Engineer: The target is an AraC family transcriptional regulator from Alcanivoracaceae, possibly just one domain of it.

Target sequence: MTQIQHDNHRARRLRDEAGNEPASGRESWGGQPLVVRLWGGISGRPHDLWLAACRLIDLQLAHPGLDAAFIAARLGCSRATLYRAFADRDLAVAGYIREQRLQRVWCLLHSLPASVPIAEVARRCGFLDSTSFSRLFRRRFGVRARDVRAGG

Starting minibinder: MSREDRAFPLALQYARLLDELAKFGASLEELEKALEKNKALLKESGSKNVERYEKEIEEAYEEAKAKQ

The two are predicted to dock like this:
């Protein structure tokens, strides 16, 4: 298992480093992650603060330090500006991040084999505390994560 | 939140789901089923950019599959 498929001859390899995986070299399937290509190829370029925030949140979702300050710093805006962009859409930044994480776990649990531990799925989605995750998941979806794996 | 405001995060989430499934060892068959679900969900979003998002995701997926 090689950690490094980074190739700096073209700008292509820097994308693996930029946000999807640790620099320790998890390879994405087929070279580049689909999400990196989607960002590079889809209209709705990051001139819009909302779109740029959505991209950054997706890229950094597993990072435990992901919060409004992190996002504002990376996007070059004030936290107040970021809060307004979310409030204009009836959202709070922290709540949006939590919802994205919960939705990611929900989708993965419905698609992955039961042999993949729930704790590992949650950790990959940015949940470091198993007790907090379980409470949040049940509150959000009305069932326990293990019940999703059991078909329902 | 507008249709377009919802559509882009949804497209990102589904592309990321495919990437995560591959990392967890999903078969090509499972990945193709997930791709078809992404297309259906994106279509339901109502965004005018749905066809572009679908095309970009499908092209990226086919390029990745061809390199395996």
């Amino acid at each position: 298992m090689t950690q490094i498929q980074h190739d700096n001859h073209r700008a292509r390899r820097l994308r693996d480093e930029a946000g999807n995986e640790p620099a320790s070299g998890r390879e994405s399937w087929g070279g580049q992650p689909l999400v990196v290509r989607l960002w590079g190829g889809i209209s709705g370029r990051p001139h819009d603060l909302w779109l740029a925030a959505c991209r950054l949140i997706d890229l950094q979702l597993a990072h435990p330090g992901l919060d409004a300050a992190f996002i504002a710093a990376r996007l070059g805006c004030s936290r107040a500006t970021l809060y307004r962009a979310f409030a204009d859409r009836d959202l709070a930044v922290a709540g949006y991040i939590r919802e994205q994480r919960l939705q990611r776990v929900w989708c993965l649990l419905h698609s992955l084999p039961a042999s993949v531990p729930i704790a590992e799925v949650a950790r990959r989605c940015g949940f470091l505390d198993s007790t907090s995750f379980s409470r949040l998941f049940r509150r959000r979806f009305g069932v326990r994560a293990r019940d999703v794996r059991a078909g329902g | 939140m507008s249709r377009e405001d919802r559509a882009f995060p949804l497209a990102l989430q589904y592309a990321r789901l495919l990437d995560e499934l591959a990392k967890f060892g999903a078969s090509l068959e499972e990945l193709e089923k997930a791709l078809e679900k992404n297309k259906a969900l994106l279509k339901e979003s109502g965004s005018k950019n749905v066809e572009r998002y679908e095309k970009e995701i499908e092209e990226a997926y086919e390029e990745a599959k061809a390199k395996q």

Analyst: All structures and binding effects here are predicted by computation, not measured in a laboratory.

Engineer: The first mutant is p.Pro9Asn, in the binder's first helix, where the proline rests against the target's Cys54. What happens?

Analyst: Predicted binding is stronger, and this becomes the working design. Asn9 lies against the target's Tyr96 and hydrogen-bonds to it. The binder resettles, bringing its Leu21 and Phe24 onto target Leu108, while its Phe8 leaves target Ile42. Proline cannot donate a backbone hydrogen bond, so a more regular helix may contribute alongside the new polar contact.

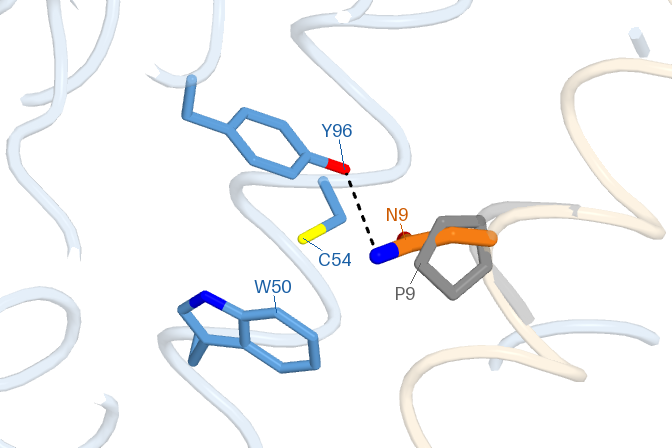
The p.Pro9Asn site near target Trp50, Cys54 and Tyr96, with the old binder overlaid on the new pose, the old side chain gray, the new one orange and target residues blue. Each close-up shows one of several predicted models, with close polar atoms joined by dashes; some don't hold up in repeat predictions, and the text doesn't count them.

Engineer: Further along that helix, Arg16 touches the target's Asp58, Leu59 and Arg104. How does p.Arg16Ser fare?

Analyst: It scores far above the working design and replaces it. Ser16 hydrogen-bonds to Asp58, and the binder's Asn9 now also meets target Trp50. The arginine held a positive charge close to that of Arg104. Serine probably relieves both repulsion and crowding while still offering Asp58 a partner.

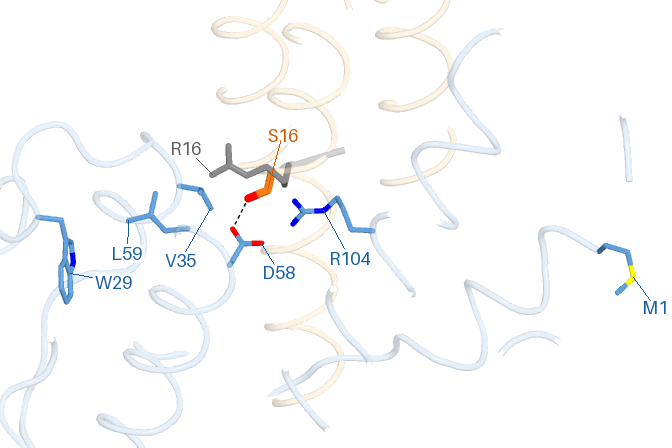
Position 16 in p.Arg16Ser, with target Asp58, Leu59 and Arg104 among the residues shown.

Engineer: What about p.Ala7Asp? That first-helix alanine only grazes the target's Ala11.

Analyst: The calculation strongly disfavors it. Asp7 finds no lasting partner on the target, and the binder moves so that its Leu12 loses target Arg55. Its third helix picks up target Ile42 and Arg37, evidently without compensating. Aspartate is a poor helix former and costly to bury, and either property could matter.

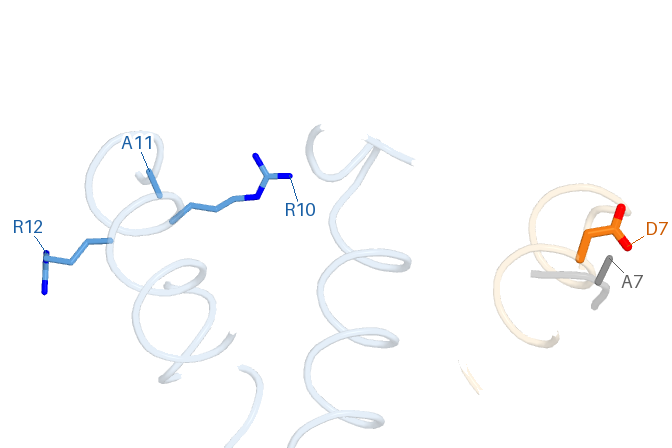
The p.Ala7Asp mutation beside target Arg10, Ala11 and Arg12.

Engineer: And p.Ala7Glu, replacing the same lightly contacting alanine with a longer acid?

Analyst: Predicted binding is again much weaker, and this time the binder cannot be placed reliably. Glutamate suits helices well, so helix preference alone is unlikely to explain both results. The position may poorly tolerate extra bulk or negative charge, though the contacts do not show why. Ala7 stays.

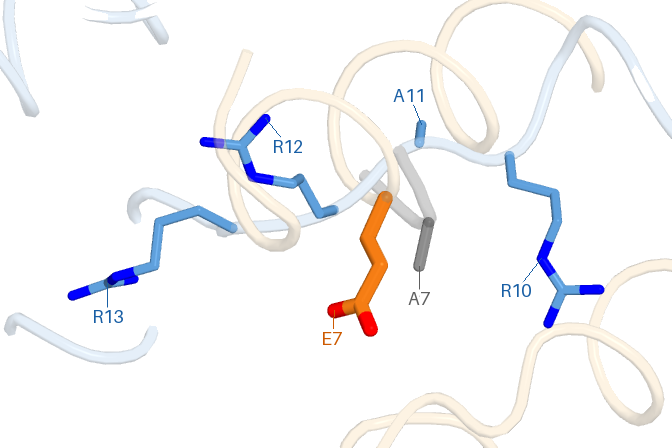
The p.Ala7Glu mutant overlaid on the earlier pose, near target Arg10, Ala11, Arg12 and Arg13.

Engineer: Leu10, also in the first helix, has no consistent contact with the target. What does p.Leu10Pro do?

Analyst: It falls far below the working design and yields no trustworthy binding arrangement. Proline probably kinks or destabilizes the helix that presents most of the contacting residues. A residue need not touch the target to matter.

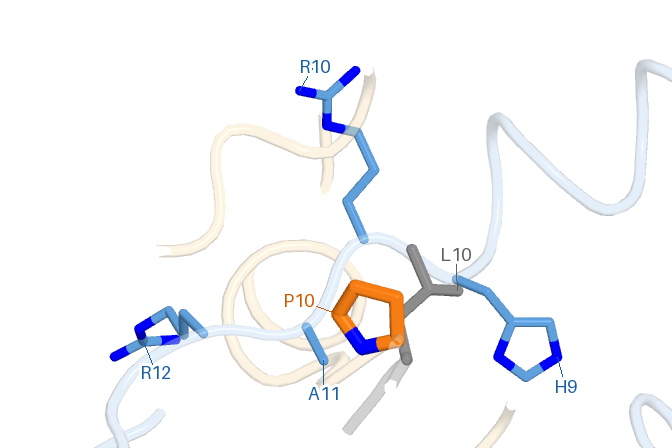
The p.Leu10Pro mutant superimposed on the earlier pose, with target His9 through Arg12.

Engineer: In the second helix, Ser45 brushes the target's Arg10. How does p.Ser45Gly compare?

Analyst: It scores about level, so the working design keeps serine. Gly45 makes no persistent contact, which suggests that the faint touch on Arg10 contributes little.

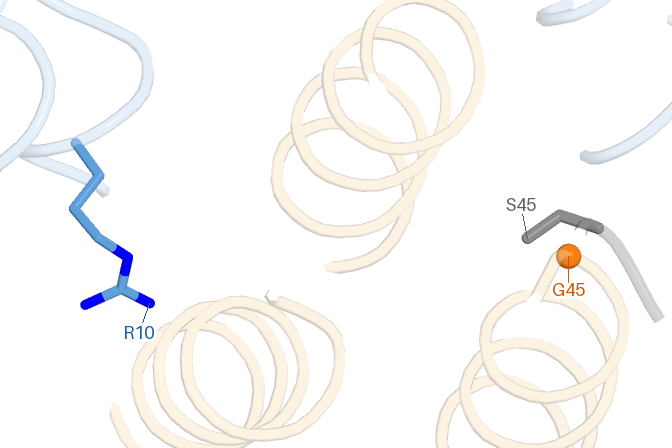
The p.Ser45Gly site and target Arg10.

Engineer: Take p.Leu41Ile, at a second-helix position that does not engage the target.

Analyst: Predicted binding is essentially unchanged, and the mutation is not kept. Ile41 stays off the target too. As the binder adjusts, its Phe8 gains target Arg55, while its Gln13 loses hydrogen bonds to target Arg104 and the Gln100 backbone. Those changes may offset each other.

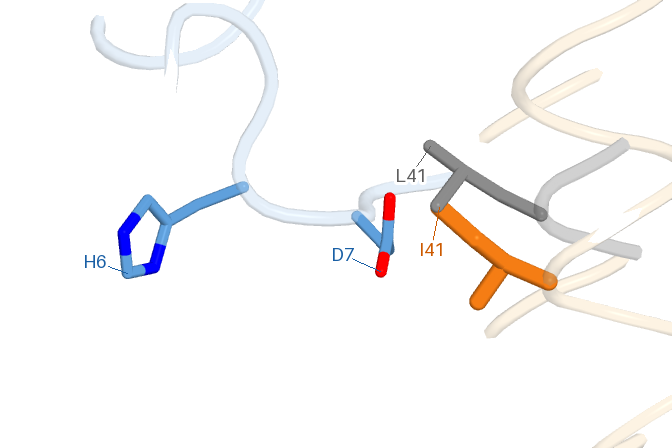
Position 41 in p.Leu41Ile, drawn with target His6 and Asp7.

Engineer: Phe24, toward the end of the first helix, nestles among the target's Leu108, Leu112, Val116, Val121 and Arg124. What comes of p.Phe24Ser?

Analyst: It is heavily disfavored by the calculation, with no dependable placement of the binder. That patch is largely hydrophobic, and a small polar serine presumably cannot cover it as the phenyl ring does. Phe24 remains.

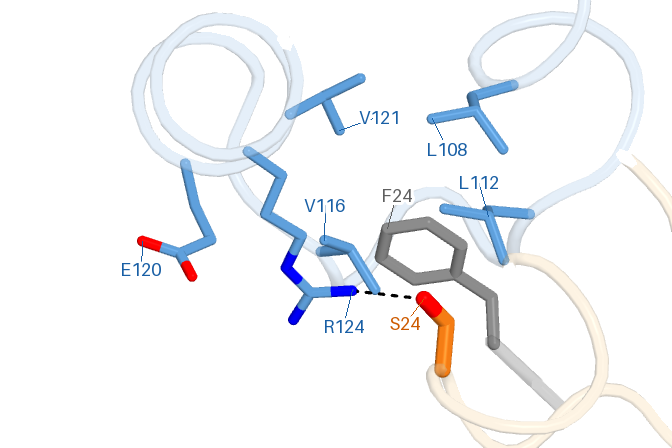
The p.Phe24Ser mutation with target Leu108, Leu112, Val116, Glu120, Val121 and Arg124.

Engineer: In the middle of that helix, Leu17 leans on the target's Cys107 and Leu108. What is the result of p.Leu17Val?

Analyst: Predicted binding is much stronger, making this the working design. Val17 keeps only Cys107, and the binder's Phe24 also lets go of Leu108. However, its Gln13 now settles against target Gln103 and Arg104, and its Phe8 against target Arg55. The shorter side chain plausibly lets the helix seat better, so the benefit may arise at neighboring positions.

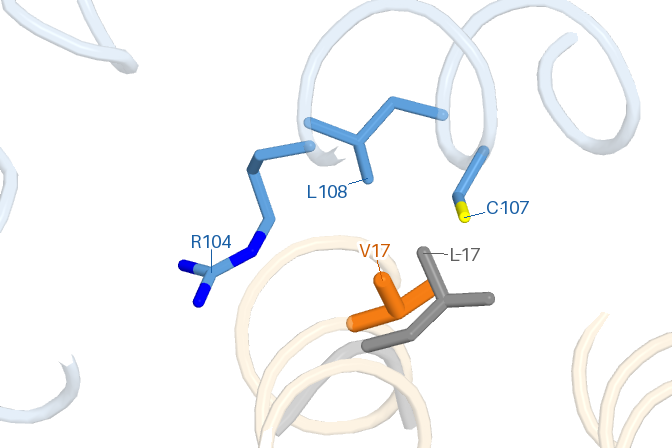
The p.Leu17Val site facing target Arg104, Cys107 and Leu108.

Engineer: Back at the binder's Ser16, which hydrogen-bonds to the target's Asp58, what does p.Ser16Glu give?

Analyst: A mutant that scores far below the working design. Glu16 reaches the target's Arg104 but brings its negative charge close to Asp58. The serine's hydrogen bond is gone, and binder Gln13 loses target Gln103. With opposite charges flanking this spot, a long side chain of either sign seems to meet a repelling neighbor.

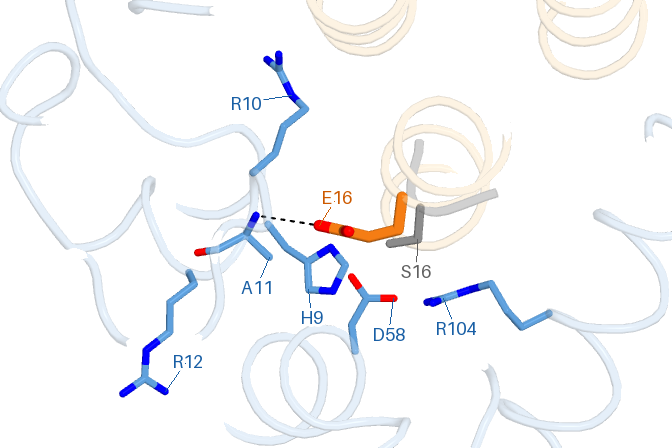
The p.Ser16Glu mutation, with target Asp58 and Arg104 and the stretch from His9 to Arg12.

Engineer: Early in the first helix, Asp5 touches the target's Trp50 and forms a salt bridge with its Arg89. Does p.Asp5Glu change anything?

Analyst: The calculation has no clear preference, so Asp5 is retained. Glu5 makes the same contacts, including the salt bridge. This site apparently accommodates an acid of either length.

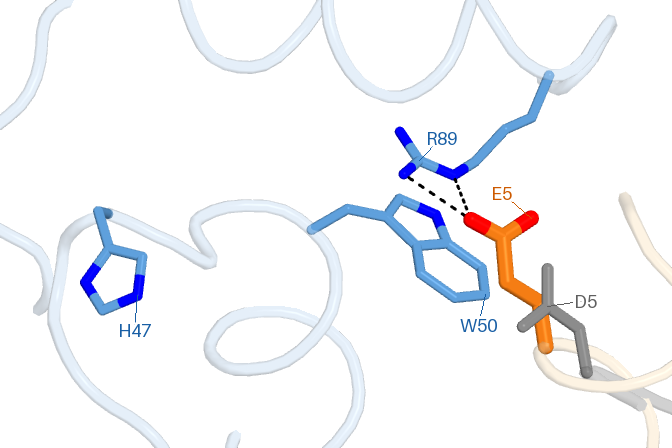
Position 5 in p.Asp5Glu, alongside target His47, Trp50 and Arg89.

Engineer: How about p.Asn38Leu? The asparagine sits in the second helix, clear of the target.

Analyst: Predicted binding stays about the same, and the working design stands. Leu38 is also out of contact, so its hydrophobic surface has nothing on the target to cover. Binder Gln13 slips off target Gln103 at no evident cost.

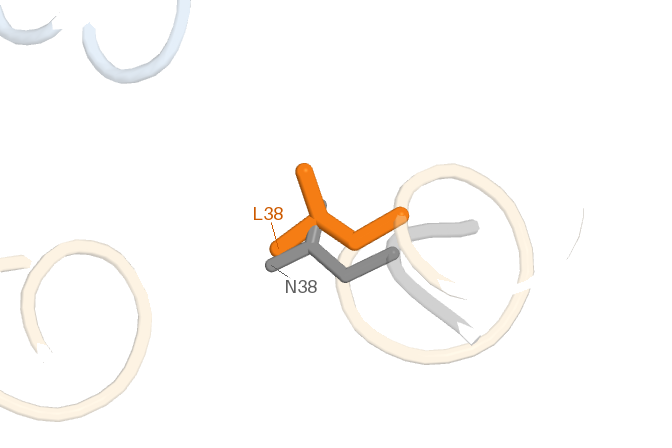
The p.Asn38Leu site, with no target residue near enough to draw.

Engineer: Phe24 now contacts the target's Leu112, Val116, Glu120, Val121 and Arg124. Where does p.Phe24Met land?

Analyst: Roughly even with the working design, which keeps phenylalanine. Met24 holds all those contacts except Val116. Taken with the serine result, this suggests that the patch needs a sizable hydrophobic side chain, but not necessarily an aromatic one.

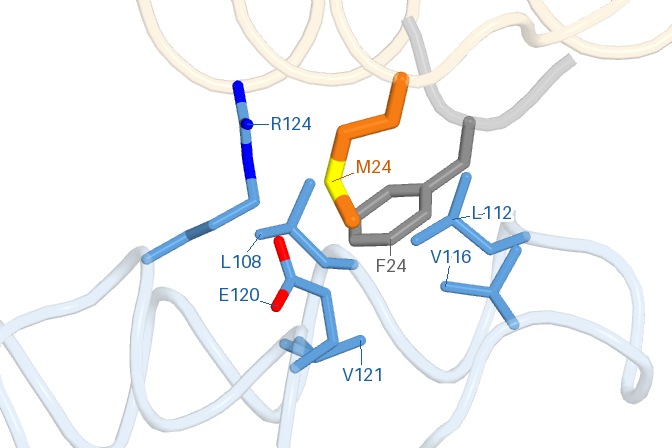
The p.Phe24Met mutation amid target Leu108, Leu112, Val116, Glu120, Val121 and Arg124.

Engineer: Leu12 in the first helix lies across the target's Cys54, Arg55 and Asp58. What follows from p.Leu12Arg?

Analyst: Predicted binding is weaker, so leucine stays. Arg12 forms a salt bridge with Asp58 and still touches Arg55, but it gives up Cys54, and binder Gln13 loses target Gln103. The new charge pair probably does not repay the loss of leucine's nonpolar fit.

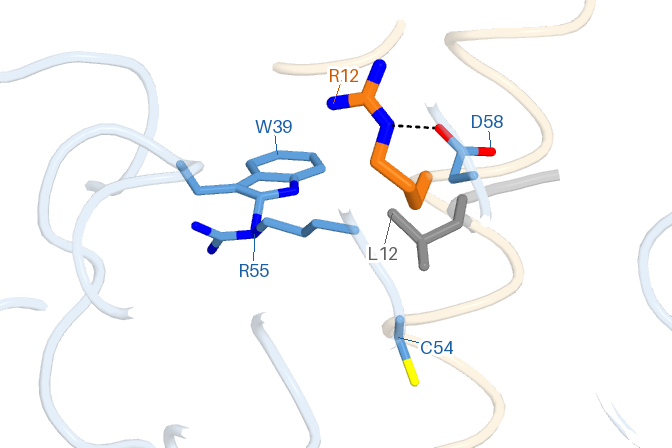
The p.Leu12Arg site with target Trp39, Cys54, Arg55 and Asp58.

Engineer: Consider p.Ser16Asn, which puts a neutral amide in place of the hydroxyl bonded to the target's Asp58.

Analyst: The calculation disfavors it by a wide margin. Asn16 touches Asp58 without hydrogen-bonding to it, and binder Gln13 again loses target Gln103. Charge therefore cannot be the whole story here. Arginine, glutamate and asparagine are all larger than serine and all lack its hydrogen bond, which points to a tight site suited to a small hydroxyl.

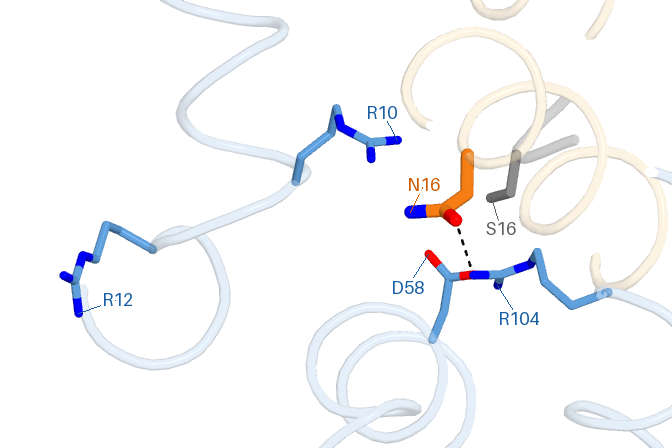
Position 16 in p.Ser16Asn, shown with target Arg10, Arg12, Asp58 and Arg104.

Engineer: The ring of Phe8, in the first helix, sits against the target's Leu51 and Arg55. What is predicted for p.Phe8Asn?

Analyst: Much weaker binding, and the mutation is dropped. Asn8 only skims Leu51, and its neighbors suffer as well: binder Asp5 no longer nestles against target Arg89, and binder Asn9 loses its packing with target Trp50 and Tyr96. The large ring likely anchors this end of the helix in a way a small amide cannot.

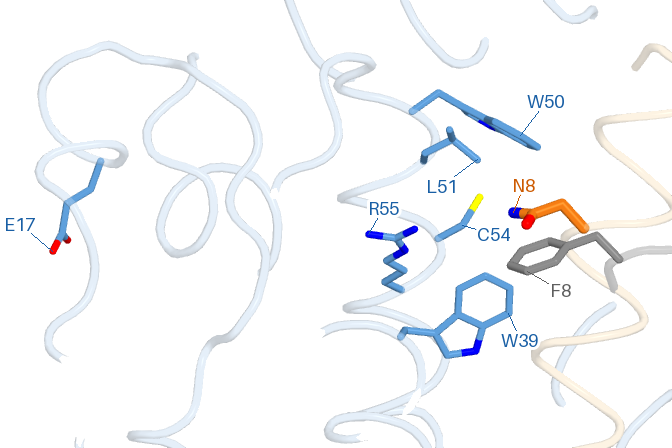
The p.Phe8Asn mutation, with target Trp50, Leu51, Cys54 and Arg55 among the surrounding residues.

Engineer: In the third helix, Glu56 has no regular partner on the target. What does p.Glu56Trp bring?

Analyst: No appreciable change in predicted binding, and it is not adopted. Despite its size, Trp56 makes no stable contact either. Bulk seems to offer little where it finds no surface to rest on.

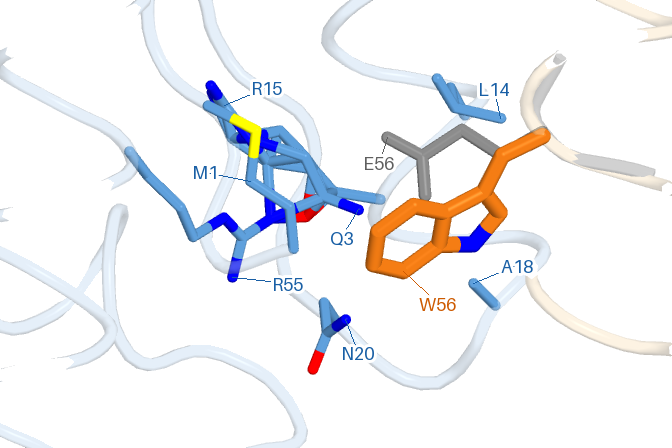
The p.Glu56Trp site, with target residues including Leu14, Arg15, Ala18 and Arg55.

Engineer: And p.Glu63Met, further along that helix? The glutamate has no lasting target contact in the working design.

Analyst: The two score alike, so Glu63 stays. Met63 does not engage the target either. The glutamate pairs with target Arg37 in the starting design, but that salt bridge is already absent, so removing the charge presumably costs little.

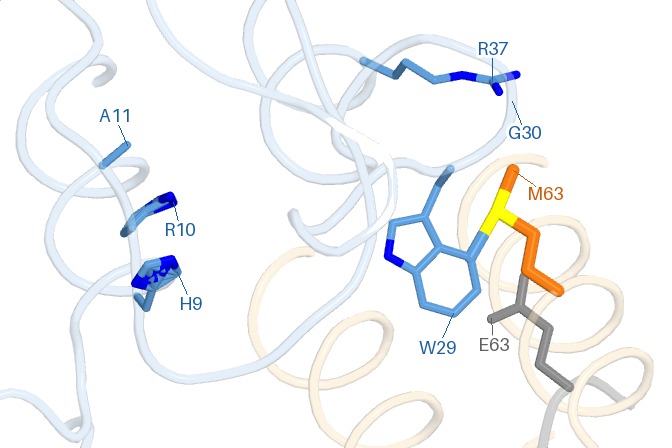
Position 63 in p.Glu63Met, with target residues including Trp29, Gly30 and Arg37.

Engineer: Asn49 lies in the loop between the second and third helices, away from the target. How does p.Asn49Thr do?

Analyst: It scores far below the working design and is not kept. Thr49 makes no contact itself, yet the binder repositions. Its Ala15 and Leu18 meet target Leu34, while its Met1, Asp5 and Phe8 lose their packing against target Leu91, Arg89 and Arg55, respectively. The contacts do not reveal the cause. Asparagine may support a loop shape that branched threonine adopts poorly.

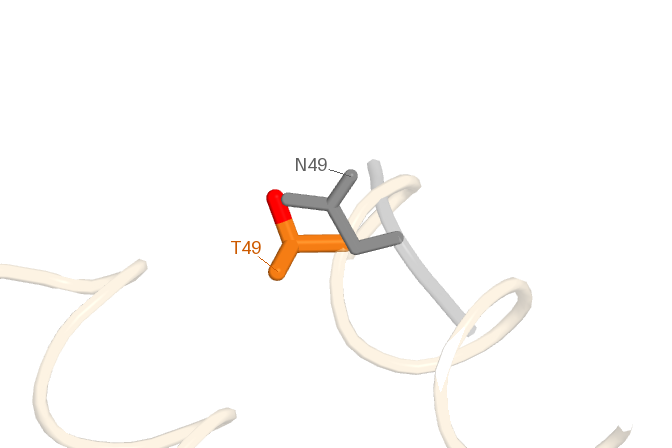
The p.Asn49Thr site, with the old binder overlaid on the new pose and no target residue within drawing range.

Engineer: Which design comes out best overall?

Analyst: The one combining p.Pro9Asn, p.Arg16Ser and p.Leu17Val. Its predicted binding is far stronger than that of the starting design, and its interface is modelled with confidence.

Final sequence: MSREDRAFNLALQYASVLDELAKFGASLEELEKALEKNKALLKESGSKNVERYEKEIEEAYEEAKAKQ

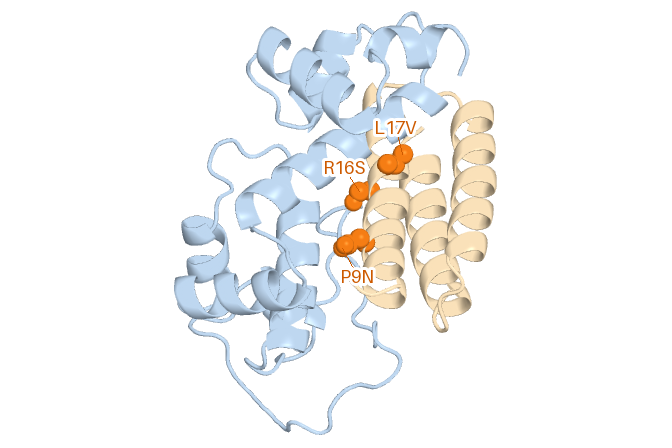
The whole final complex, with the target pale blue, the binder pale orange and the side chains that differ from the start as orange spheres.

Engineer: So what does this target want from a binder?

Analyst: The predictions favor an unbroken first helix carrying the interface, with substantial hydrophobic side chains at three spots. These are Phe8 against target Leu51 and Arg55, Leu12 across target Cys54, Arg55 and Asp58, and phenylalanine or methionine at 24 on the patch around target Leu112 and Val121. In the middle they prefer smaller residues: Ser16 bonded to target Asp58, and valine rather than leucine at 17 against target Cys107.

They also favor Asn9 reaching target Tyr96, and accept either acid at 5 opposite target Arg89. Other modelled contacts are untested by mutation, including binder Gln13 with target Gln100 and Arg104, binder Glu20 with target Arg124, and binder Leu21 with target Leu108 and Leu112.

The calculation disfavors proline at 9 or 10, acids at 7, larger side chains at 16, arginine at 12, small polar residues at 8 or 24, and threonine in the loop at 49. The mutations tried in the second and third helices leave predicted binding about where it is.